The target is an HTH domain-containing protein from Sulfolobaceae.

Target sequence: MDMELTPRLQDIIEILKVKGEVNVQDLALQLKVSPKTAKGYVRELERLGYASMDESGNIKLALDNSNQIEKNS

Starting nanobody, numbered sequentially along the chain: QVQLVESGGGLVQPGGSLRLSCAASGITGGINVYGWYRQAPGKQRELVARSFGLGRTDYADSVKGRFTISRDNDKSTVYLQMNSLKPEDTAVYYCNIQVLNLRTIRVSESWGQGTQVTVSS

Folding the sequences together gives this model.
């Protein structure tokens, strides 16, 4: 059974895939939304288990050692 | 296609322990979120525990302190250690995986067949 993320959350995952790590302030600028709105999207990705945001607002995909892109591709 | 096979269920007395295993095959690269769910007769399926990447876990309030989810990424296996079992833990337990495929940005979900846990004196 397949599920689709919203287009906005898909865009964020693609950004993180390409850039590796992005600050939430820069993400907000790229998406043309407020930092509060960008944090909301990131919190949803965290709830789903796909991203993590640190205390400085830096965001990355929730990859562990065995899920690194090169080892998983 | 991801396939999940649970094992470790059975009949146990109150206060006893069981360890459930869920072996996954067919996992492609991506972010994997594992879960254990249970369904008792006449009740809706409920979340028991989830294992996220980076060591994060989540538990239903009714099992906190008694159940532990763990994962072995090298063996693509997730476990549920169930201690201090009570009759209300009686249910069919299902393994679940959600995989975010990082190439396609699609999420897939797969369920195991379920394994019966019966806690009765």
């Amino acid at each position: 059974m397949d599920m689709e993320l919203t287009p906005r959350l898909q865009d964020i995952i693609e950004i993180l895939k390409v850039k590796g790590e992005v600050n939430v302030q820069d993400l907000a600028l790229q998406l043309k939304v407020s930092p509060k709105t960008a944090k909301g999207y990131v919190r949803e990705l965290e709830r789903l288990g796909y991203a993590s945001m640190d205390e400085s607002g830096n965001i990355k995909l929730a990859l562990d050692n065995s899920n690194q892109i090169e080892k998983n591709s | 296609q991801v396939q999940l096979v649970e094992s470790g269920g059975g009949l146990v007395q109150p206060g006893g322990s069981l360890r459930l295993s869920c072996a996954a095959s067919g996992i492609t690269g991506g972010i994997n979120v594992y879960g254990w769910y249970r369904q008792a007769p006449g009740k809706q399926r409920e979340l028991v525990a989830r294992s996220f990447g980076l060591g994060r876990t989540d538990y239903a309030d009714s099992v906190k302190g008694r159940f532990t989810i763990s994962r072995d990424n090298d063996k693509s296996t997730v476990y549920l250690q169930m201690n201090s079992l009570k009759p209300e833990d009686t249910a069919v337990y299902y393994c679940n995986i959600q995989v975010l495929n990082l190439r396609t940005i699609r999420v897939s979900e797969s369920w195991g067949q379920g394994t019966q846990v019966t806690v009765s004196s």

All structures and outcomes here are computed predictions of the interface, and none has been tested in the laboratory.

## Candidate 1: L102M

Binder L102, in CDR3, rests against target L61 and hydrogen-bonds through its backbone to target K17. Replacing it with methionine is predicted to be damaging, so the starting design stays. M102 keeps the hydrogen bond but leans on K17 instead of L61, while binder I31 picks up target A62. The branched leucine probably fits this spot better than a long, flexible chain.

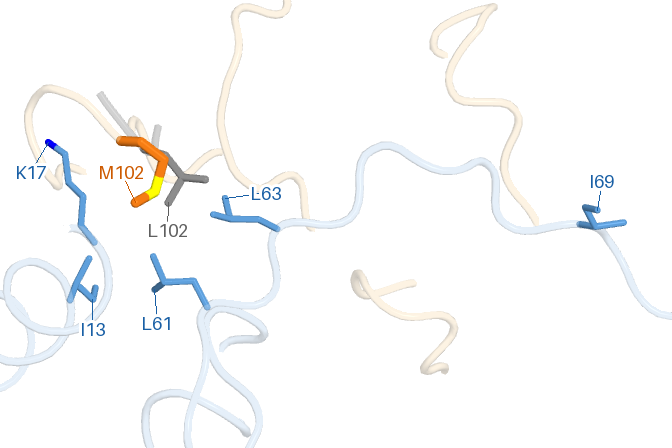
L102M near target K17, L61 and L63, with the old side chain in gray, the new one in orange and target residues in blue. The close-ups each come from a single predicted structure, whose polar contacts are dashed; the text counts only contacts that most of the models share.

## Candidate 2: F52L/Q98E

F52 in the binder's CDR2 lies against target G49, and Q98 in CDR3 grazes target M3 and Y50. The pair is predicted to be tolerated, with no clear gain, and is not kept. L52 still covers G49, and E98 brushes only Y50. Binder V33 gains contact with target Y50, and binder R50 bonds to the backbone of target R47, but framework N73 loses its hydrogen bond to target D64. Gains and losses may be cancelling.

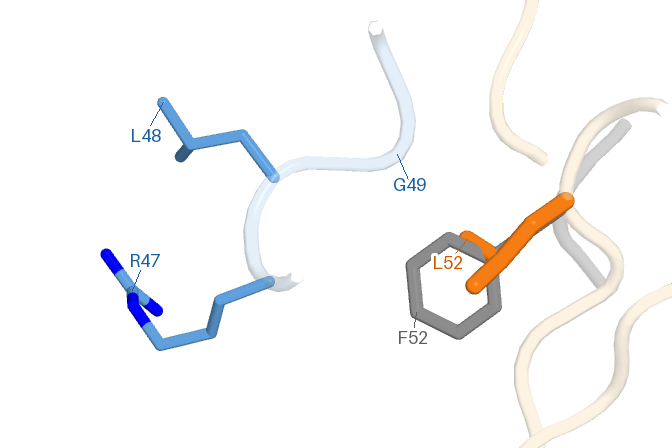
F52L beside target R47, L48 and G49.

## Candidate 3: I31L/L102F

The binder's CDR1 residue I31 nestles among target Y50, L61 and L63, and binder L102 meets L61 and K17. This combination is predicted to be severely damaging and is dropped. L31 trades L61 for target A62, while F102 keeps the backbone bond and touches both K17 and L61. Little contact is lost, so the size of the setback is not well explained. The patch around L61 may be sensitive to side-chain shape, though neither edit can be blamed alone.

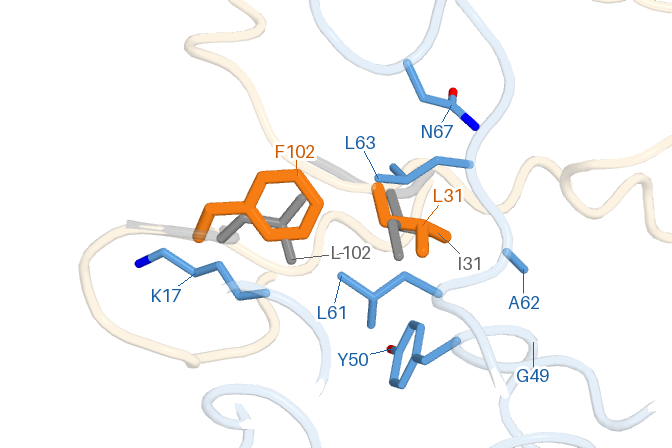
I31L/L102F among target K17, Y50, L61, A62 and L63.

## Candidate 4: F52L

This candidate changes only binder F52, the ring over target G49. The edit is predicted to be advantageous, making this the best design so far. L52 holds G49, and the other changes of candidate 2 recur: binder V33 reaches target Y50, binder R50 bonds to the R47 backbone, and binder N73 releases target D64.

Glycine leaves the target backbone exposed, and a smaller hydrophobic side chain may let neighboring binder residues settle closer to it. The comparison also implies that Q98E cancels the benefit, perhaps by placing a negative charge near the target's acidic N-terminus.

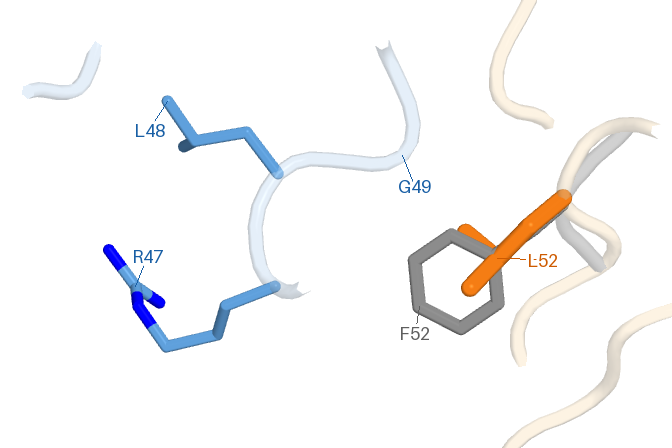
F52L next to target R47, L48 and G49.

## Candidate 5: V99W

Binder V99, in CDR3, has no lasting contact with the target. Tryptophan here is predicted to be highly damaging and is not adopted. The complex no longer takes up a reliable arrangement, so there are no new contacts to read. The large ring may disturb the binder's loops in a way that this version of the interface cannot accommodate.

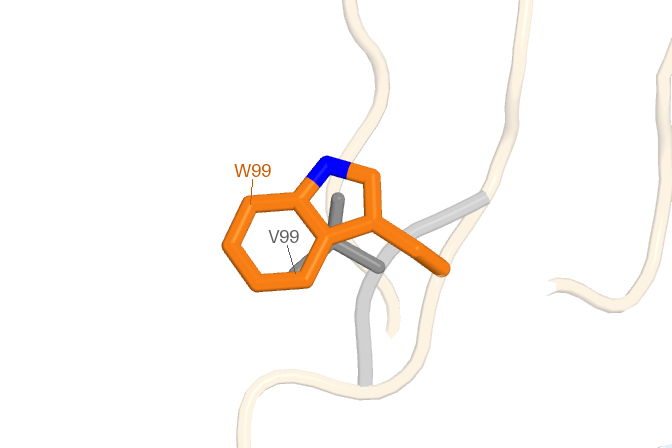
V99W, with no target residue close enough to be drawn.

## Candidate 6: L52E/G53L

In the binder's CDR2, L52 covers target G49, and G53 lightly contacts target G49, A62 and D64. Together the edits are predicted to be very damaging, and both are discarded. The binder cannot be placed with any certainty. Glutamate may be costly to bury against the target backbone, and leucine may crowd a space that suits glycine. Either could be responsible.

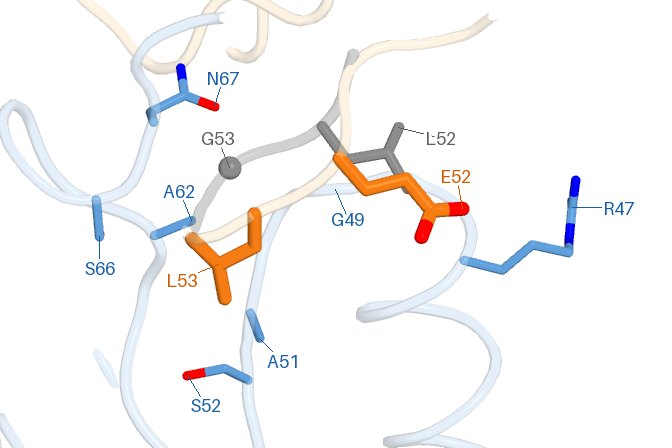
L52E/G53L near target R47, G49, A51 and A62.

## Candidate 7: L54I/L102W

Binder L54, in CDR2, leans on target K60 and A62, while the backbone of binder L102 bonds to target K17. The prediction is again for a severely damaging change, and the F52L design stands. No dependable binding mode emerges. Isoleucine moves a branch closer to the CDR2 backbone, and tryptophan adds considerable bulk to CDR3, but their effects cannot be separated.

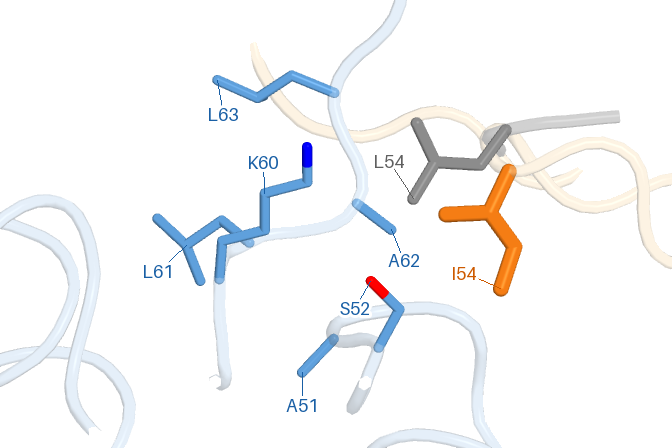
L54I beside target K60, L61 and A62.

## Candidate 8: I105V

I105 in the binder's CDR3 sits against Q10 and I13 on a target helix. Shortening it to valine is predicted to be tolerated but brings no advance, so isoleucine stays. V105 keeps both neighbors, adds target E14 and forms a backbone hydrogen bond to Q10. Binder N73 also touches target N67. This helix face seems to accept either of these branched, nonpolar side chains.

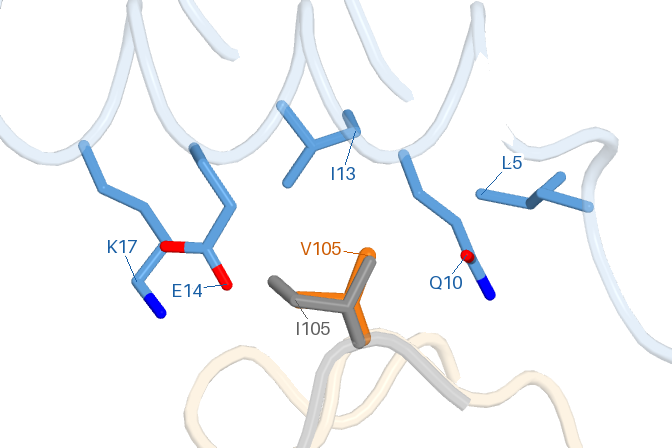
I105V against target Q10, I13 and E14.

## Candidate 9: Q98K/S108T

Both edits fall in the binder's CDR3, where Q98 skims target Y50 and S108 makes no consistent contact. They are predicted to be advantageous and join F52L in the best design so far. K98 only grazes target E4 and Y50, and T108 stays clear of the target. Binder I105 gains a backbone bond to target Q10, while binder L52 and V107 lose their contacts with target G49 and M3, respectively.

These contacts hardly explain the gain. Lysine may complement the acidic D2 and E4 of the target, which would fit the Q98E result, but threonine could also contribute by favoring an extended strand.

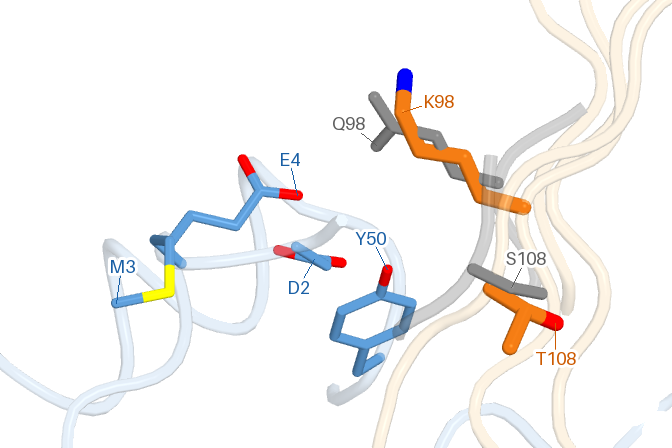
Q98K/S108T near target D2, M3, E4 and Y50.

## Candidate 10: L54G/V99W

Binder L54 now rests on target A62 and D64, and binder V99 still has no regular partner. This pair is predicted to be advantageous, and both edits are carried forward. The binder shifts its position. The G54 backbone hydrogen-bonds to the A62 backbone and to D64, binder G53 and R56 bond to the backbone of target G49 and A51, respectively, and binder L52 regains G49. W99 only brushes target Y50.

Removing the leucine side chain probably lets CDR2 come close enough to pair with the target's main chain. V99W is predicted to be damaging in candidate 5, so its effect seems to depend on the surrounding sequence. Whether it helps here or is merely accommodated is unresolved.

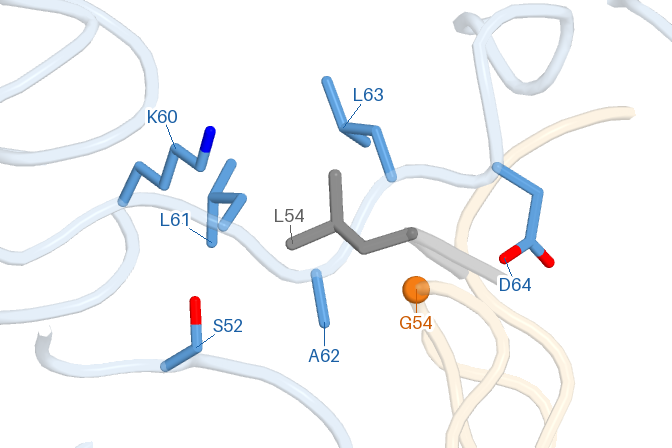
L54G alongside target L61, A62, L63 and D64.

## Candidate 11: G29P/K98N

G29 in the binder's CDR1 has no stable target contact, whereas the backbone of binder K98 now bonds to target Y50. Changing both is predicted to be damaging, and neither is kept. P29 stays off the target, and N98 merely skims Y50. Binder I105 loses its bond to target Q10 but touches K17, and binder N73 recovers target D64. Losing the positive charge and the Y50 bond may matter, as may stiffening CDR1 with proline.

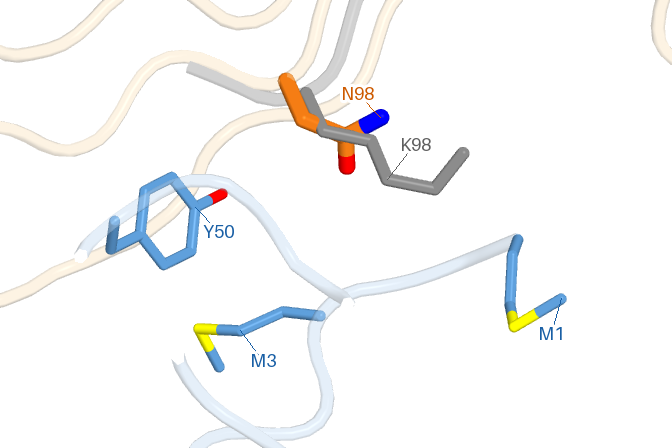
K98N near target M1, M3 and Y50.

## Candidate 12: N32P/I105V

Binder N32, in CDR1, does not engage the target consistently. Binder I105 touches target Q10 and I13, with a backbone bond to Q10. The predicted effect is neutral, so the edits are tolerated but not retained. P32 makes no lasting contact either, V105 again adds target E14, and binder N73 bonds to target D64. As in candidate 8, valine appears to be an adequate substitute on this helix.

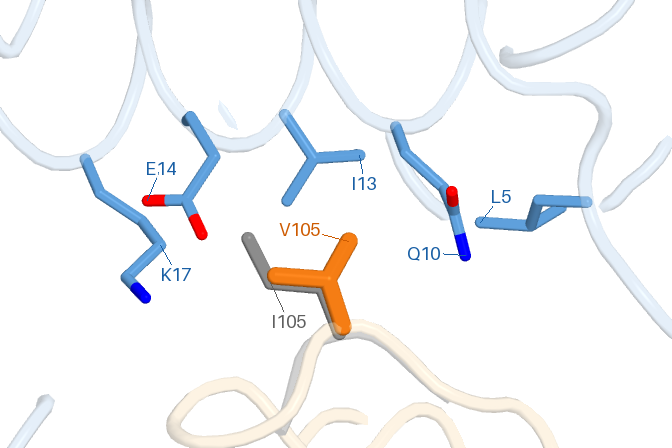
I105V beside target Q10, I13, E14 and K17.

## Candidate 13: G29L/E109A

Binder G29 has no settled partner, and E109 in CDR3 lies along target M3. The pair is predicted to be strongly damaging and is set aside. L29 grazes target Q68, I69 and E70, while A109 loses M3. The binder moves, separating its V33, R50 and R56 from target G49, R47 and A51, respectively. Added bulk in CDR1 or a lost foothold at the target's N-terminus could each cause this displacement.

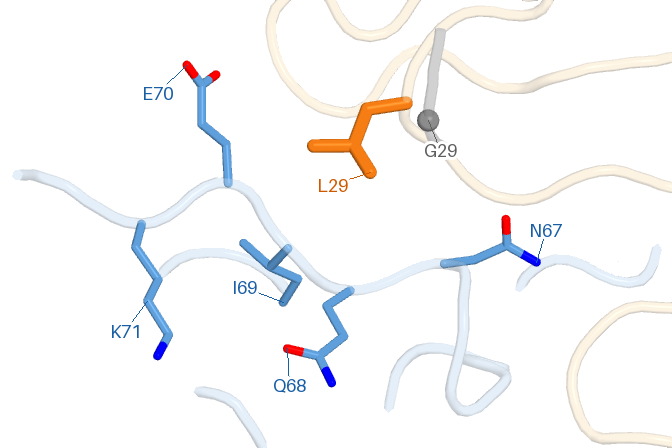
G29L near target Q68, I69 and E70.

## Candidate 14: D58E/V107I

D58 in the binder's CDR2 has no persistent target contact, and V107 in CDR3 sits against target L5 and Y50. These conservative edits are predicted to be tolerated, leaving the best design so far unchanged. E58 stays out of the interface and I107 keeps the same partners, though binder I105 loses its bond to target Q10. The hydrophobic patch seems to have room for an extra carbon without rewarding it.

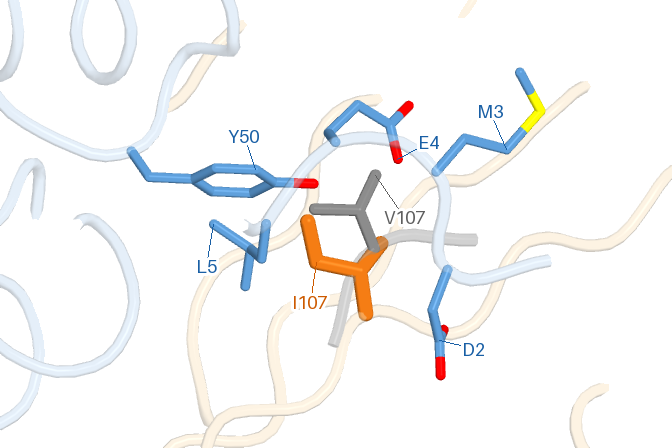
V107I beside target M3, L5 and Y50.

## Candidate 15: I31S/E109R

Binder I31 fills the patch formed by target Y50, L61 and L63, and binder E109 contacts target M3. This candidate is predicted to be severely damaging and goes no further. S31 bonds to the backbone of target A62, R109 forms a salt bridge with target D2 and bonds to the M3 backbone, and binder N32 bonds to target D64.

However, the hydrophobic contacts of I31 vanish, and binder V33, R50 and G53 lose their links to target Y50, R47 and G49, respectively. The new polar contacts probably cannot make up for these losses, although neither edit is tested alone.

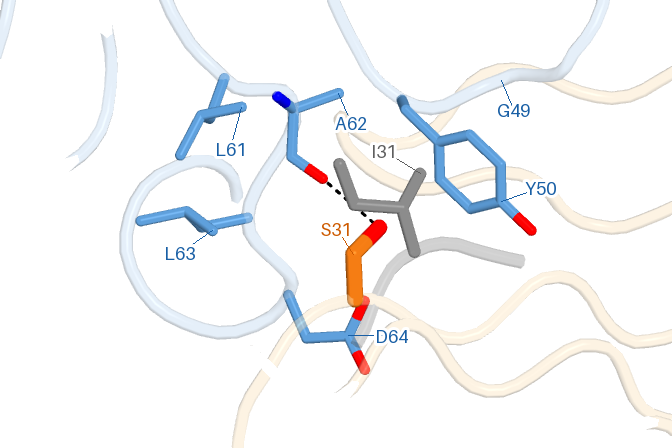
I31S among target Y50, L61, A62 and L63.

## Candidate 16: G30N/L102V

G30 in the binder's CDR1 makes no regular contact, while binder L102 touches target L61 and bonds to K17. A heavily damaging effect is predicted, and the pair is dropped. V102 keeps the K17 bond but falls short of L61. Binder N30 and N32 both bond to target D64, while binder G54 loses it. The bonds from binder G53 to target G49 and from binder K98 to target Y50 also disappear. CDR1 may be competing with CDR2 for D64, and valine may be too short to stand in for leucine.

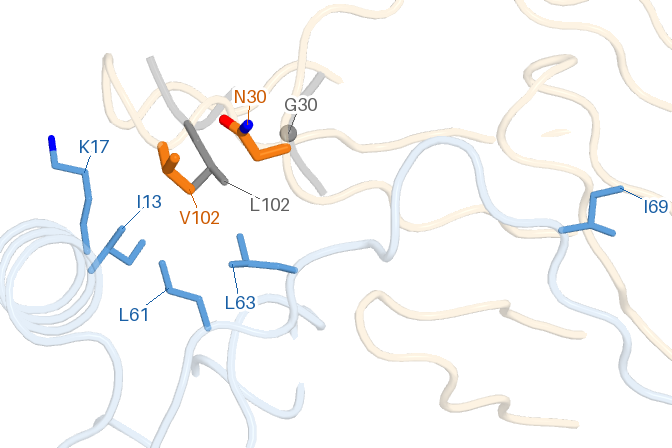
L102V near target I13, K17, L61 and L63.

## Candidate 17: G54L/T108S

These edits restore two starting residues. Binder G54 bonds through its backbone to target A62 and D64, and binder T108 skims target M1. The reversion is predicted to be very damaging, so G54 and T108 stay. L54 touches A62 without the hydrogen bonds, and S108 has no lasting contact. Binder G53 and K98 also lose their bonds to target G49 and Y50. Leucine probably holds CDR2 away from the target backbone, though T108S may share the blame. As in candidate 5, L54 and W99 together fare poorly.

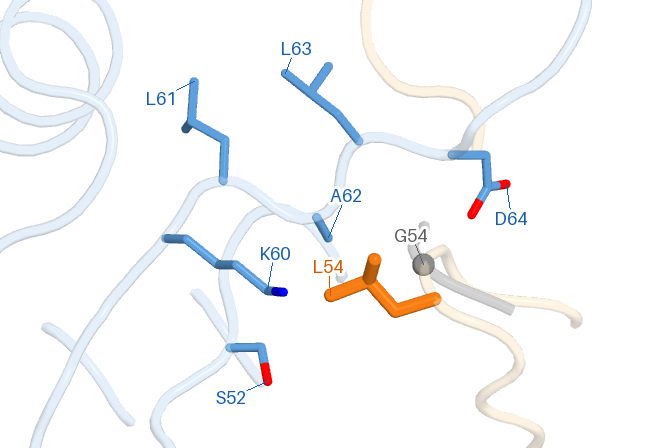
G54L beside target L61, A62, L63 and D64.

## What this target favors

The best design overall is candidate 10, carrying F52L/L54G/Q98K/V99W/S108T. It is predicted to be far better than the start, and its interface is modelled with confidence.

Final sequence: QVQLVESGGGLVQPGGSLRLSCAASGITGGINVYGWYRQAPGKQRELVARSLGGGRTDYADSVKGRFTISRDNDKSTVYLQMNSLKPEDTAVYYCNIKWLNLRTIRVTESWGQGTQVTVSS

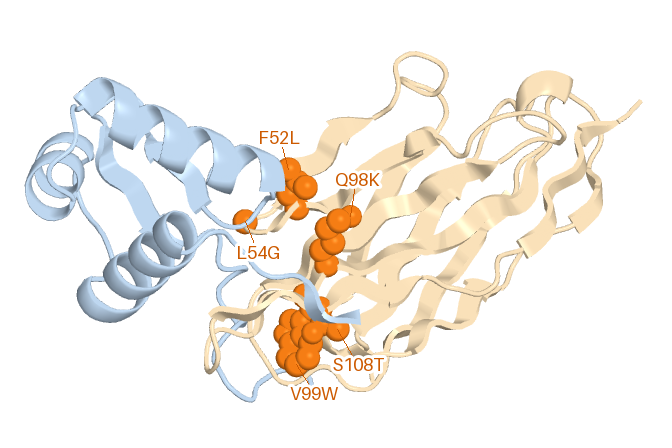
The final complex, with the target in pale blue, the binder in pale orange and the side chains that differ from the start as orange spheres.

The predictions favor well-fitted aliphatic side chains on the target's hydrophobic surface. Binder I31 covers target Y50, L61 and L63, with binder V33 and L100 also against Y50 and L102 against L61. Binder positions 105, on target Q10 and I13, and 107, on target L5 and Y50, accept either valine or isoleucine.

In CDR2, they favor a close approach to the target backbone, with leucine rather than phenylalanine at binder position 52 and glycine at 53 and 54, where the main chain bonds to target G49, A62 and D64. Binder R50 and R56 add hydrogen bonds to the backbone of target E46, R47 and A51.

Positive charges suit the acidic edges in the model: binder R71 pairs with target D64, and binder R106 with target D2. At binder position 98, lysine appears preferable to glutamate, though its own contribution is never isolated.

The predictions argue against adding side chains at binder positions 53 and 54, or using W99 together with L54. Every candidate that replaces binder G29, G30, I31, L102 or E109 also loses ground, although only L102M is tested alone. New polar contacts are not favored when they come at the cost of the hydrophobic core or the CDR2 backbone pairing.